# Fitting an antibody to a Snodgrassella phage protein

The target, a phage protein from Snodgrassella, presents a surface of strands and loops where charged groups and amides lie beside nonpolar side chains. A binder has to cover the nonpolar parts while giving buried polar groups partners to replace the water they lose.

Target sequence: MTKFIELTKPNGIVFTINADCLQMAQRNADGQAYIIVSVDAGVEEYTIDGTIKESYEELKTKLGAI

Starting antibody Fv: VH: QVQLQQSGPELEKPGASVKISCKASGYTFTDDTMNWVKQSHGKSLEWIGLIDTGSGGTSYNQKFRGKATLTVDKSSSTAYMDLLSLTSEDSAVYFCARYDGYGNFEWYWGSGTPVTVSS VL: DIELTQSPAIMSASPGEKVTMTCSASSSDGYVHWYQQKSGTSPKRWIYDDVIRASGVPGRFSGSGSGNSYSLTISSVEAEDDATYYCQQYYKKQYTFGSGTKVEIK

Predicted structure:
Amino acid sequence: MTKFIELTKPNGIVFTINADCLQMAQRNADGQAYIIVSVDAGVEEYTIDGTIKESYEELKTKLGAI
Amino acid sequence: QVQLQQSGPELEKPGASVKISCKASGYTFTDDTMNWVKQSHGKSLEWIGLIDTGSGGTSYNQKFRGKATLTVDKSSSTAYMDLLSLTSEDSAVYFCARYDGYGNFEWYWGSGTPVTVSS
Amino acid sequence: DIELTQSPAIMSASPGEKVTMTCSASSSDGYVHWYQQKSGTSPKRWIYDDVIRASGVPGRFSGSGSGNSYSLTISSVEAEDDATYYCQQYYKKQYTFGSGTKVEIK
């Protein structure tokens, strides 16, 4: 079953990702949660990468990786 | 401190080739990628491509395929860019920039290498 | 094709004025970053992830935007803000810079 999680950009915009497309999540050097989301669209591949308002701990809870 | 020391200014004739160096210090050279950026007078910044300094894997902006070749020498912590078949349109300042993919996910820029191609 | 269109190309301002520059992105997915470049120097990351000021950037700078339209605002310009500002996006494994907005402080 595909799992979707809801995240928030630093500008306050809420967005939803397919958890299966999350390539990496980690705490950056400034303590912020940083994500890389990758979508394979055949011959094209694109990424969404940057910080989110959720803490790294909140993100892990949403992913079920406690 | 992260430092990217680029080679000095180049003056070349059309049709020549040039090799620009970018010597890195202050971090583990093979852990990151090295990007290259062109800045022409009166034009914006253009991303040329990147090289994974550990694996040697490259990715290029399609516009620069066949014009630029990116390489590394791990033993000297130096990244290189070769520019081939120079024309006046290649006159620009060329920057190397380290992407810190294990820290703040940001670029650390070199000092820039001016290249002038004149008839 | 990923394009970042900046407007205006050049603007003049007197100290204390508010200035706003815009960046139109080809894609609403991902983040827009802003760089400051002073003449003869390399670019410096100024605003990242649309709205976050890089370390050491004065509070008078702010980023905003959503969808395809992004702005950098200087609430009260100072002489040291004389520079060119570029937006930038990483999308489809490509880094793209905007055309730049040159801010001249009179």

All structures here, and every gain, loss or unchanged result, are computed estimates rather than measurements. Antibody residues are marked heavy or light and numbered sequentially along each chain. Each variant is made from, and compared with, the best design so far, called the reference.

## 1. Light Tyr48Gln

Problem: Light Tyr48, in the framework, hydrogen-bonds to target Gln32. What happens with glutamine in its place?

Solution: Predicted binding is much weaker, and no reliable complex emerges. Glutamine can also form hydrogen bonds, but may lack the reach and rigidity of the tyrosine ring.

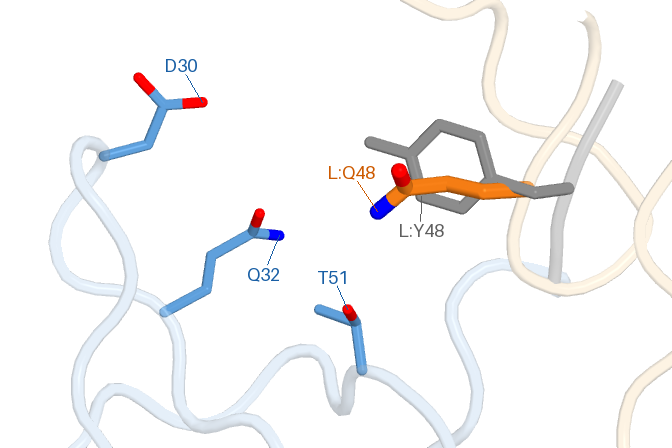
Light Tyr48Gln is shown with the old side chain gray, the new one orange, and target Asp30, Gln32 and Thr51 blue. Only one of the repeated predictions is pictured each time, with dashes for its possible hydrogen bonds; a bond that most other predictions lack is treated as absent in the text.

## 2. Heavy Tyr99Arg

Problem: Heavy Tyr99, in CDR-H3, only grazes target Tyr34. How does arginine compare?

Solution: The variant comes out ahead in the prediction and becomes the reference. Heavy Arg99 hydrogen-bonds to target Tyr34 and forms a salt bridge with target Asp49, while light Tyr31 gains packing against target Pro10. The long, positive side chain probably helps by serving both a hydroxyl and a carboxylate.

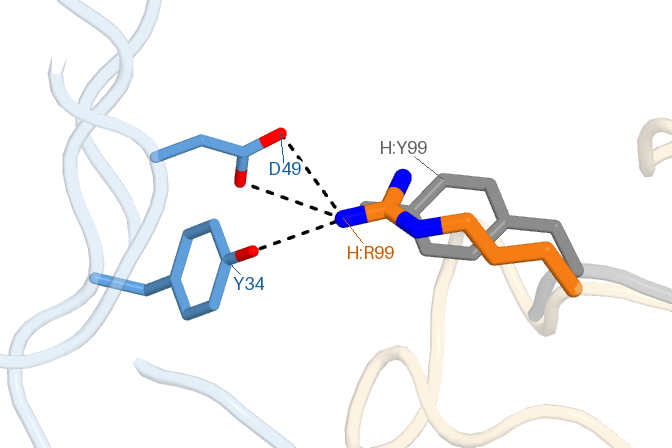
Heavy Tyr99Arg is shown with target Tyr34 and Asp49.

## 3. Light Tyr90Thr

Problem: Light Tyr90, in CDR-L3, rests against target Thr47. What does threonine do here?

Solution: The mutation is predicted to impair binding. Threonine keeps no lasting contact with the target, probably because it is too short to cross the gap the ring filled.

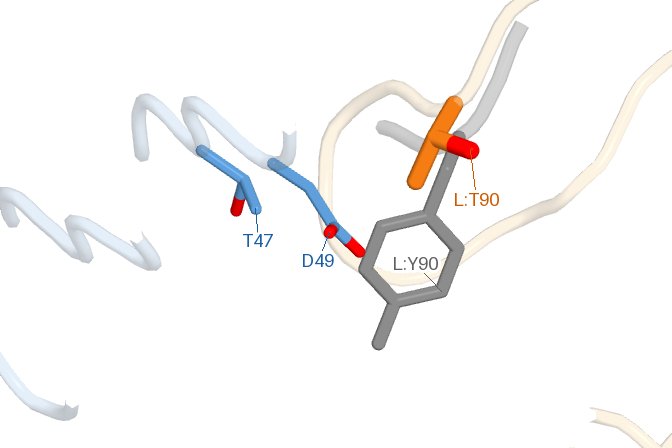
Light Tyr90Thr is shown with target Thr47 and Asp49.

## 4. Heavy Asp31Tyr and heavy Phe105Glu

Problem: Heavy Asp31, in CDR-H1, has no consistent target contact, while heavy Phe105, in CDR-H3, lies against target Met24, Gln26 and Tyr34. What follows when they become tyrosine and glutamate?

Solution: The pair comes out far behind in the prediction, with no dependable binding geometry. Replacing a packed ring with a charge may be costly, but this variant cannot separate the mutations.

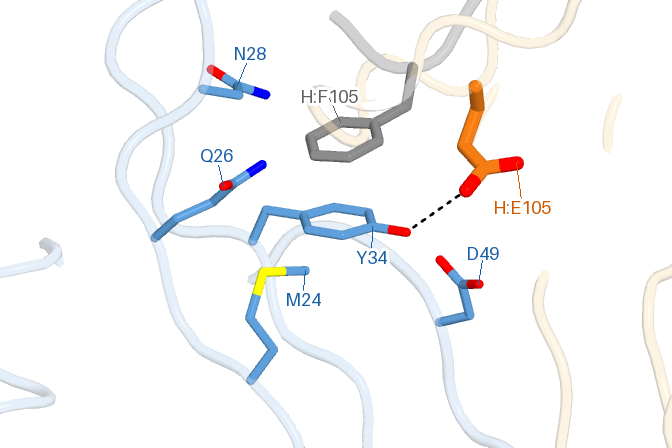
Heavy Phe105Glu is shown with target Met24, Gln26, Asn28, Tyr34 and Asp49.

## 5. Heavy Phe105Glu

Problem: Heavy Phe105 covers target Met24, Gln26 and Tyr34. What is the effect of glutamate alone?

Solution: Predicted binding is again much weaker, and the antibody's placement is uncertain. This mutation suffices for a large loss. In this reference, it may leave nonpolar target surface uncovered while partly burying a charge.

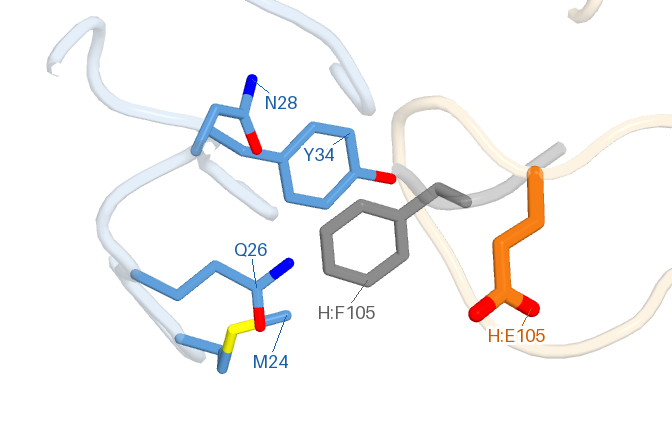
Heavy Phe105Glu appears beside target Met24, Gln26, Asn28 and Tyr34.

## 6. Light Asp29Ile

Problem: Light Asp29, in CDR-L1, touches target Tyr46 in the reference. How does nonpolar isoleucine fare?

Solution: The variant is a poorer predicted binder. Isoleucine packs against both target Tyr46 and Ile48, so the contacts do not explain the loss.

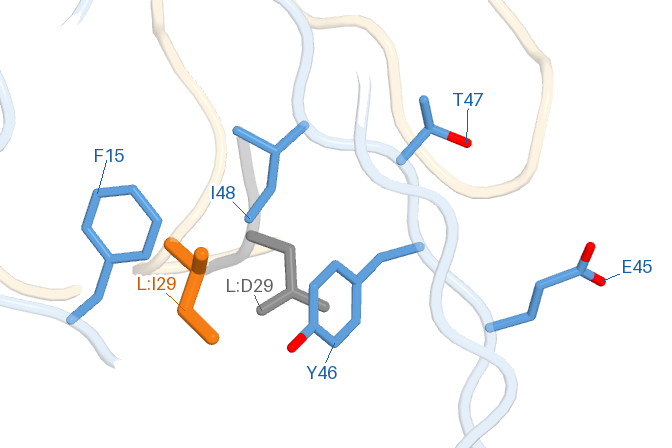
Light Asp29Ile appears beside target Tyr46, Thr47 and Ile48.

## 7. Heavy Phe105Glu and light Lys93Arg

Problem: Heavy Phe105 contacts target Met24, Gln26 and Tyr34, whereas light Lys93, in CDR-L3, has no stable partner in the reference. What do glutamate and arginine do together?

Solution: They are predicted to impair binding severely, leaving no trustworthy pose. The result resembles heavy Phe105Glu alone, suggesting that the arginine cannot compensate.

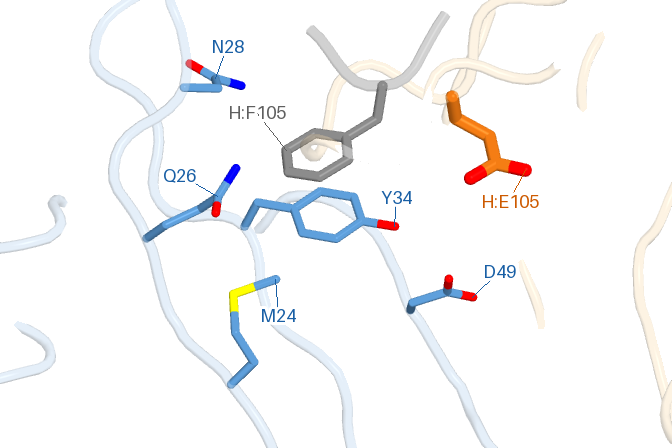
Heavy Phe105Glu is drawn with target Met24, Gln26, Asn28, Tyr34 and Asp49.

## 8. Light Val51Gln and light Lys92Arg

Problem: Light Val51, in CDR-L2, sits against target Pro10 and Asn11, and light Lys92, in CDR-L3, against target Glu45. How do glutamine and arginine compare?

Solution: The variant falls far behind in the prediction and cannot be placed reliably. Polar glutamine may suit the proline ring less well than valine does, but either mutation could be responsible.

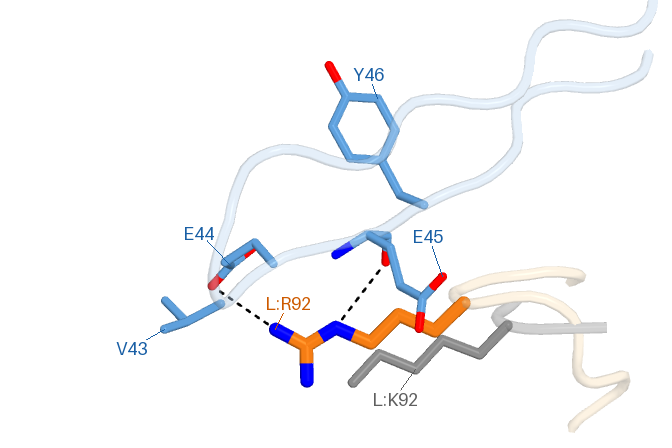
Light Lys92Arg is drawn with target Val43, Glu44, Glu45 and Tyr46.

## 9. Light Lys93Arg

Problem: Light Lys93 makes no persistent target contact. What does arginine do by itself?

Solution: Predicted binding is about the same, and the reference stays. Arginine forms a salt bridge with target Glu45, but the cost of shedding water and fixing a flexible side chain may cancel the attraction.

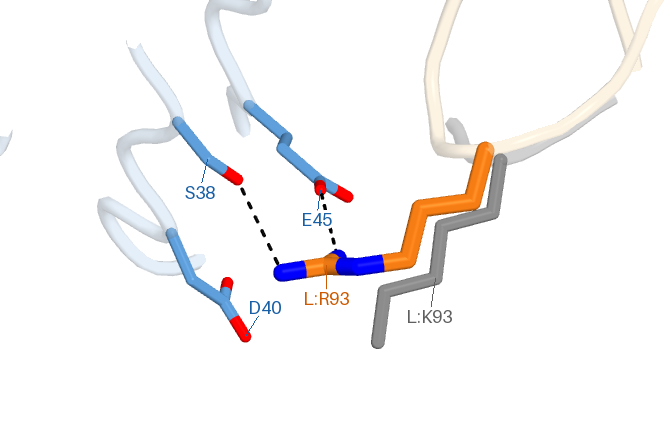
Light Lys93Arg is shown with target Ser38, Asp40 and Glu45.

## 10. Heavy Phe105Leu

Problem: The ring of heavy Phe105 meets target Met24, Gln26 and Tyr34. What happens with leucine?

Solution: Predicted binding is weaker. Leucine lies against target Tyr34, Asp49 and Gly50, and light Tyr91 loses its packing with target Tyr46. Leaving target Met24 and Gln26 less covered may account for the loss.

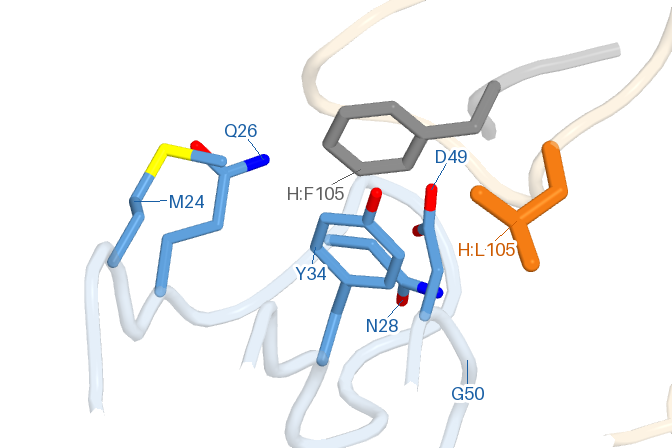
Heavy Phe105Leu is shown with target Met24, Gln26, Tyr34, Asp49 and Gly50.

## 11. Heavy Gly101Leu and light Lys93Arg

Problem: Heavy Gly101, in CDR-H3, just brushes target Gln26, and light Lys93 lacks a regular partner. What follows when they become leucine and arginine?

Solution: The variant is a better predicted binder, and both mutations enter the reference. Light Arg93 packs against target Glu45 and forms a salt bridge with it, while heavy Leu101 still only brushes target Gln26. Since arginine alone is neutral, the gain probably needs leucine, although its contacts do not show why.

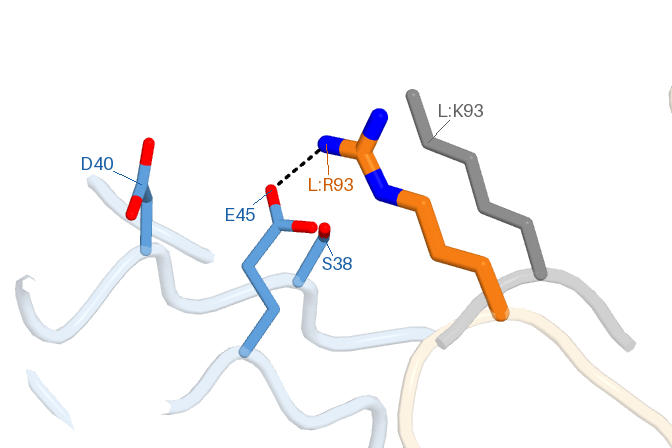
Light Lys93Arg appears beside target Ser38, Asp40 and Glu45.

## 12. Heavy Arg99His

Problem: Heavy Arg99 hydrogen-bonds to target Tyr34 and pairs with target Asp49. How does histidine fare?

Solution: It is predicted to impair binding greatly. Histidine holds no steady contact, probably because it is shorter and mostly uncharged at neutral pH.

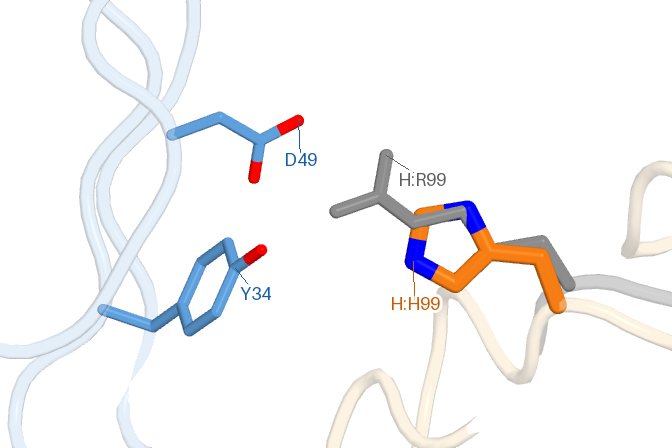
Heavy Arg99His is drawn with target Tyr34 and Asp49.

## 13. Heavy Arg99Tyr and light Arg93Lys

Problem: Heavy Arg99 engages target Tyr34 and Asp49, and light Arg93 pairs with target Glu45. What happens when both return to their starting residues?

Solution: Predicted binding is much weaker. Both salt bridges disappear, although lysine still touches target Glu45. Heavy Gly103 loses its backbone bond to target Ala29 and light Tyr31 leaves target Pro10, while light Asp50 gains a salt bridge with target Lys9. Variants 2, 9 and 12 point to the heavy mutation as the likelier cause.

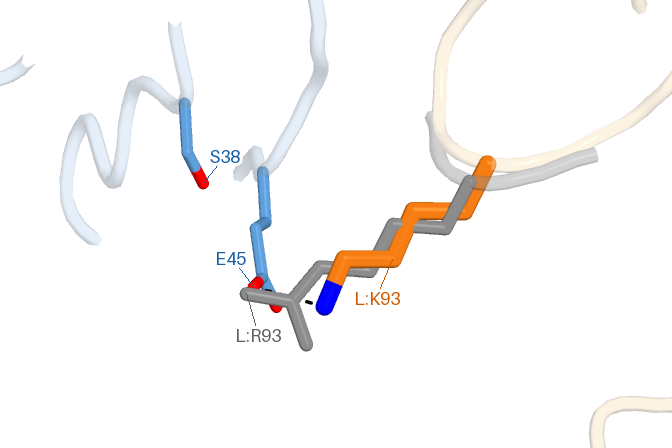
Light Arg93Lys is drawn with target Ser38 and Glu45.

## 14. Light Arg93Trp

Problem: Light Arg93 forms a salt bridge with target Glu45. What does bulky, uncharged tryptophan do?

Solution: The variant comes out about level in the prediction and is not kept. Tryptophan rests on target Ser38, and light Lys92 takes up a salt bridge with target Glu45, which may offset the one lost.

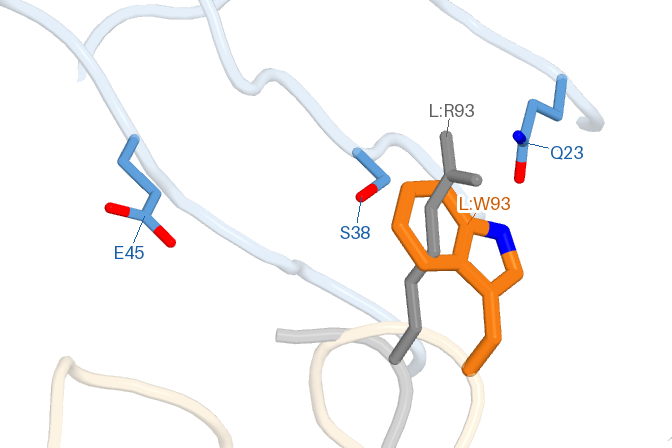
Light Arg93Trp is shown with target Gln23, Ser38 and Glu45.

## 15. Heavy Tyr102Phe

Problem: Heavy Tyr102, in CDR-H3, makes glancing contact with target Gln26. What is the effect of removing its hydroxyl?

Solution: Predicted binding is essentially unchanged, so tyrosine stays. Phenylalanine has no lasting target contact, and the hydroxyl appears to contribute little in this reference.

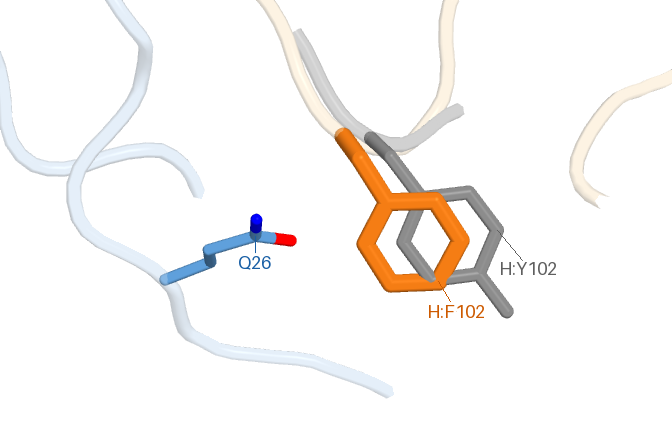
Heavy Tyr102Phe appears beside target Gln26.

## 16. Heavy Phe105Glu

Problem: In the current reference, heavy Phe105 lies against target Met24, Gln26, Asn28 and Tyr34. How does glutamate compare?

Solution: The mutation is predicted to improve binding and joins the reference. Glutamate hydrogen-bonds to target Gln26 and Asn28 and packs against target Asn28 and Tyr34. Heavy Leu101 now covers target Met24 and Tyr34, and its backbone bonds to target Gln26.

This design differs from variant 7 only by heavy Leu101. Leucine probably takes over the ring's nonpolar role, which glycine could not, leaving glutamate free to accept hydrogen bonds from the amides. A mutation's effect can thus reverse when a neighbour changes.

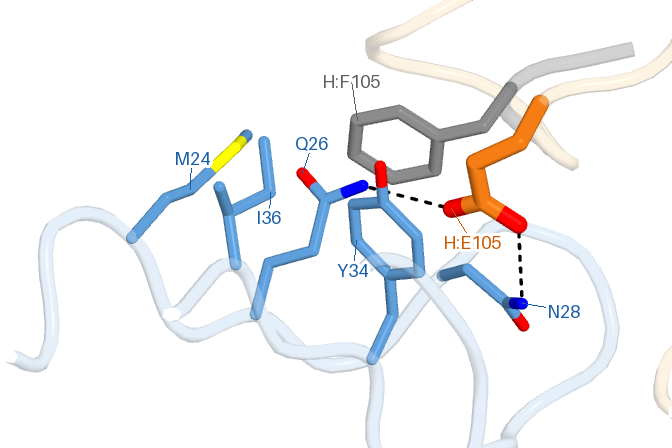
Heavy Phe105Glu is shown with target Met24, Gln26, Asn28, Tyr34 and Ile36.

## 17. Light Gly30Asn and light Asp49Asn

Problem: Light Gly30, in CDR-L1, bonds through its backbone to target Lys9. Light Asp49, in CDR-L2, touches target Gly50 and hydrogen-bonds to the backbone and side chain of target Thr51. What happens with asparagine at both positions?

Solution: The variant is a far poorer predicted binder. Light Asn30 bonds to the backbone of target Thr47 instead of to target Lys9, light Asn49 keeps only the side-chain bond to target Thr51, and heavy Glu105 loses its bond to target Gln26. The polar network seems disturbed, though neither mutation can be singled out.

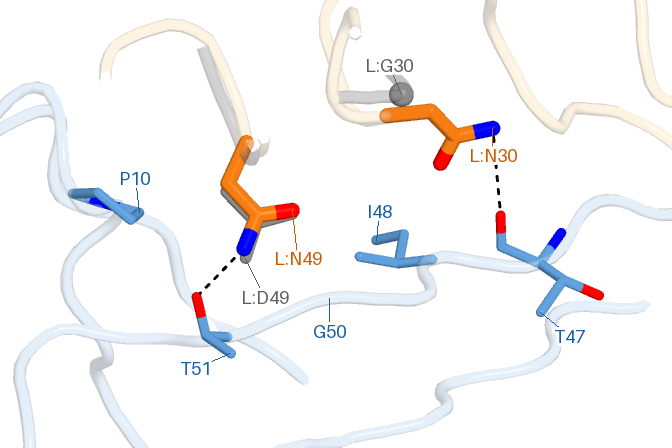
Light Gly30Asn and light Asp49Asn are drawn with target Pro10, Thr47, Ile48, Gly50 and Thr51.

## 18. Heavy Gly103Thr and heavy Glu105Phe

Problem: Heavy Gly103, in CDR-H3, shares a backbone hydrogen bond with target Ala29, and heavy Glu105 bonds to target Gln26 and Asn28. How do threonine and phenylalanine fare?

Solution: They come out far behind in the prediction, with no well-defined complex. The same design with heavy Gly103, variant 11, does have a defined pose, so threonine probably crowds or strains the loop.

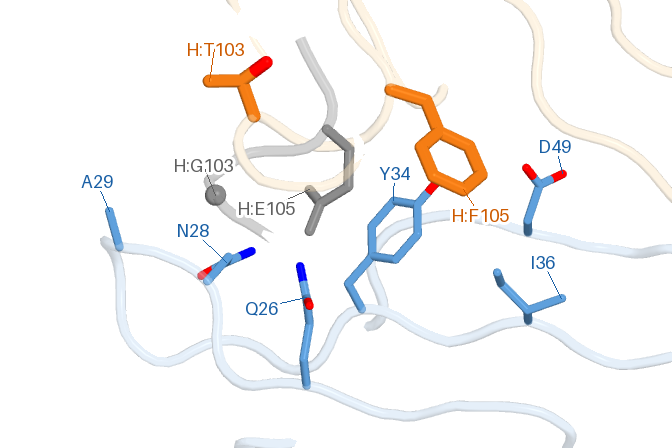
Heavy Gly103Thr and heavy Glu105Phe are shown with target Gln26, Asn28, Ala29 and Tyr34.

## What the target wants from a binder

Variant 16 is the best design overall, with a confidently modelled interface and much stronger predicted binding than the start. It carries heavy Tyr99Arg, Gly101Leu and Phe105Glu, plus light Lys93Arg.

Final design: VH: QVQLQQSGPELEKPGASVKISCKASGYTFTDDTMNWVKQSHGKSLEWIGLIDTGSGGTSYNQKFRGKATLTVDKSSSTAYMDLLSLTSEDSAVYFCARRDLYGNEEWYWGSGTPVTVSS VL: DIELTQSPAIMSASPGEKVTMTCSASSSDGYVHWYQQKSGTSPKRWIYDDVIRASGVPGRFSGSGSGNSYSLTISSVEAEDDATYYCQQYYKRQYTFGSGTKVEIK

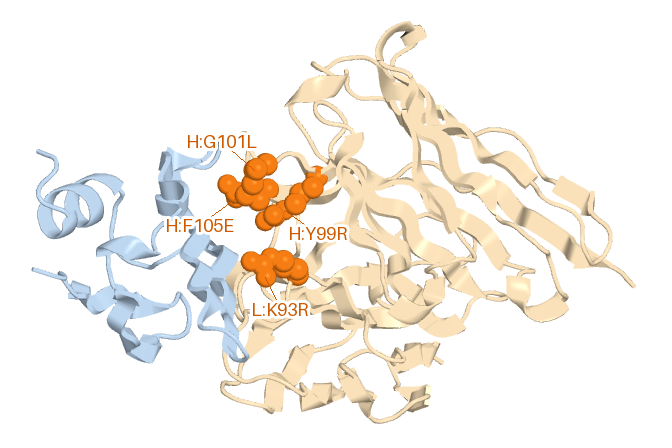
The whole final complex shows the target in pale blue and the binder in pale orange, with side chains changed from the start as orange spheres.

In CDR-H3, the predictions favor a long positive side chain, heavy Arg99, for target Tyr34 and Asp49, and nonpolar cover for target Met24 and Tyr34. With heavy Leu101 providing that cover, heavy Glu105 suits the amides of target Gln26 and Asn28. Without it, phenylalanine is the best residue tried at heavy position 105. Heavy Gly103 probably needs to stay small.

On the light chain, they favor keeping Tyr48 and Tyr90, whose side chains reach target Gln32 and Thr47. Light Tyr31 and Asp50 also make contacts but are untested, and support for light Gly30, Asp49, Val51 and Lys92 comes only from paired mutations. Light position 93 and heavy position 102 tolerate the single changes tried.

The predictions argue against shortening the contacting light tyrosines, replacing heavy Arg99, or trading a packed ring for a charge unless a neighbour can take over its packing.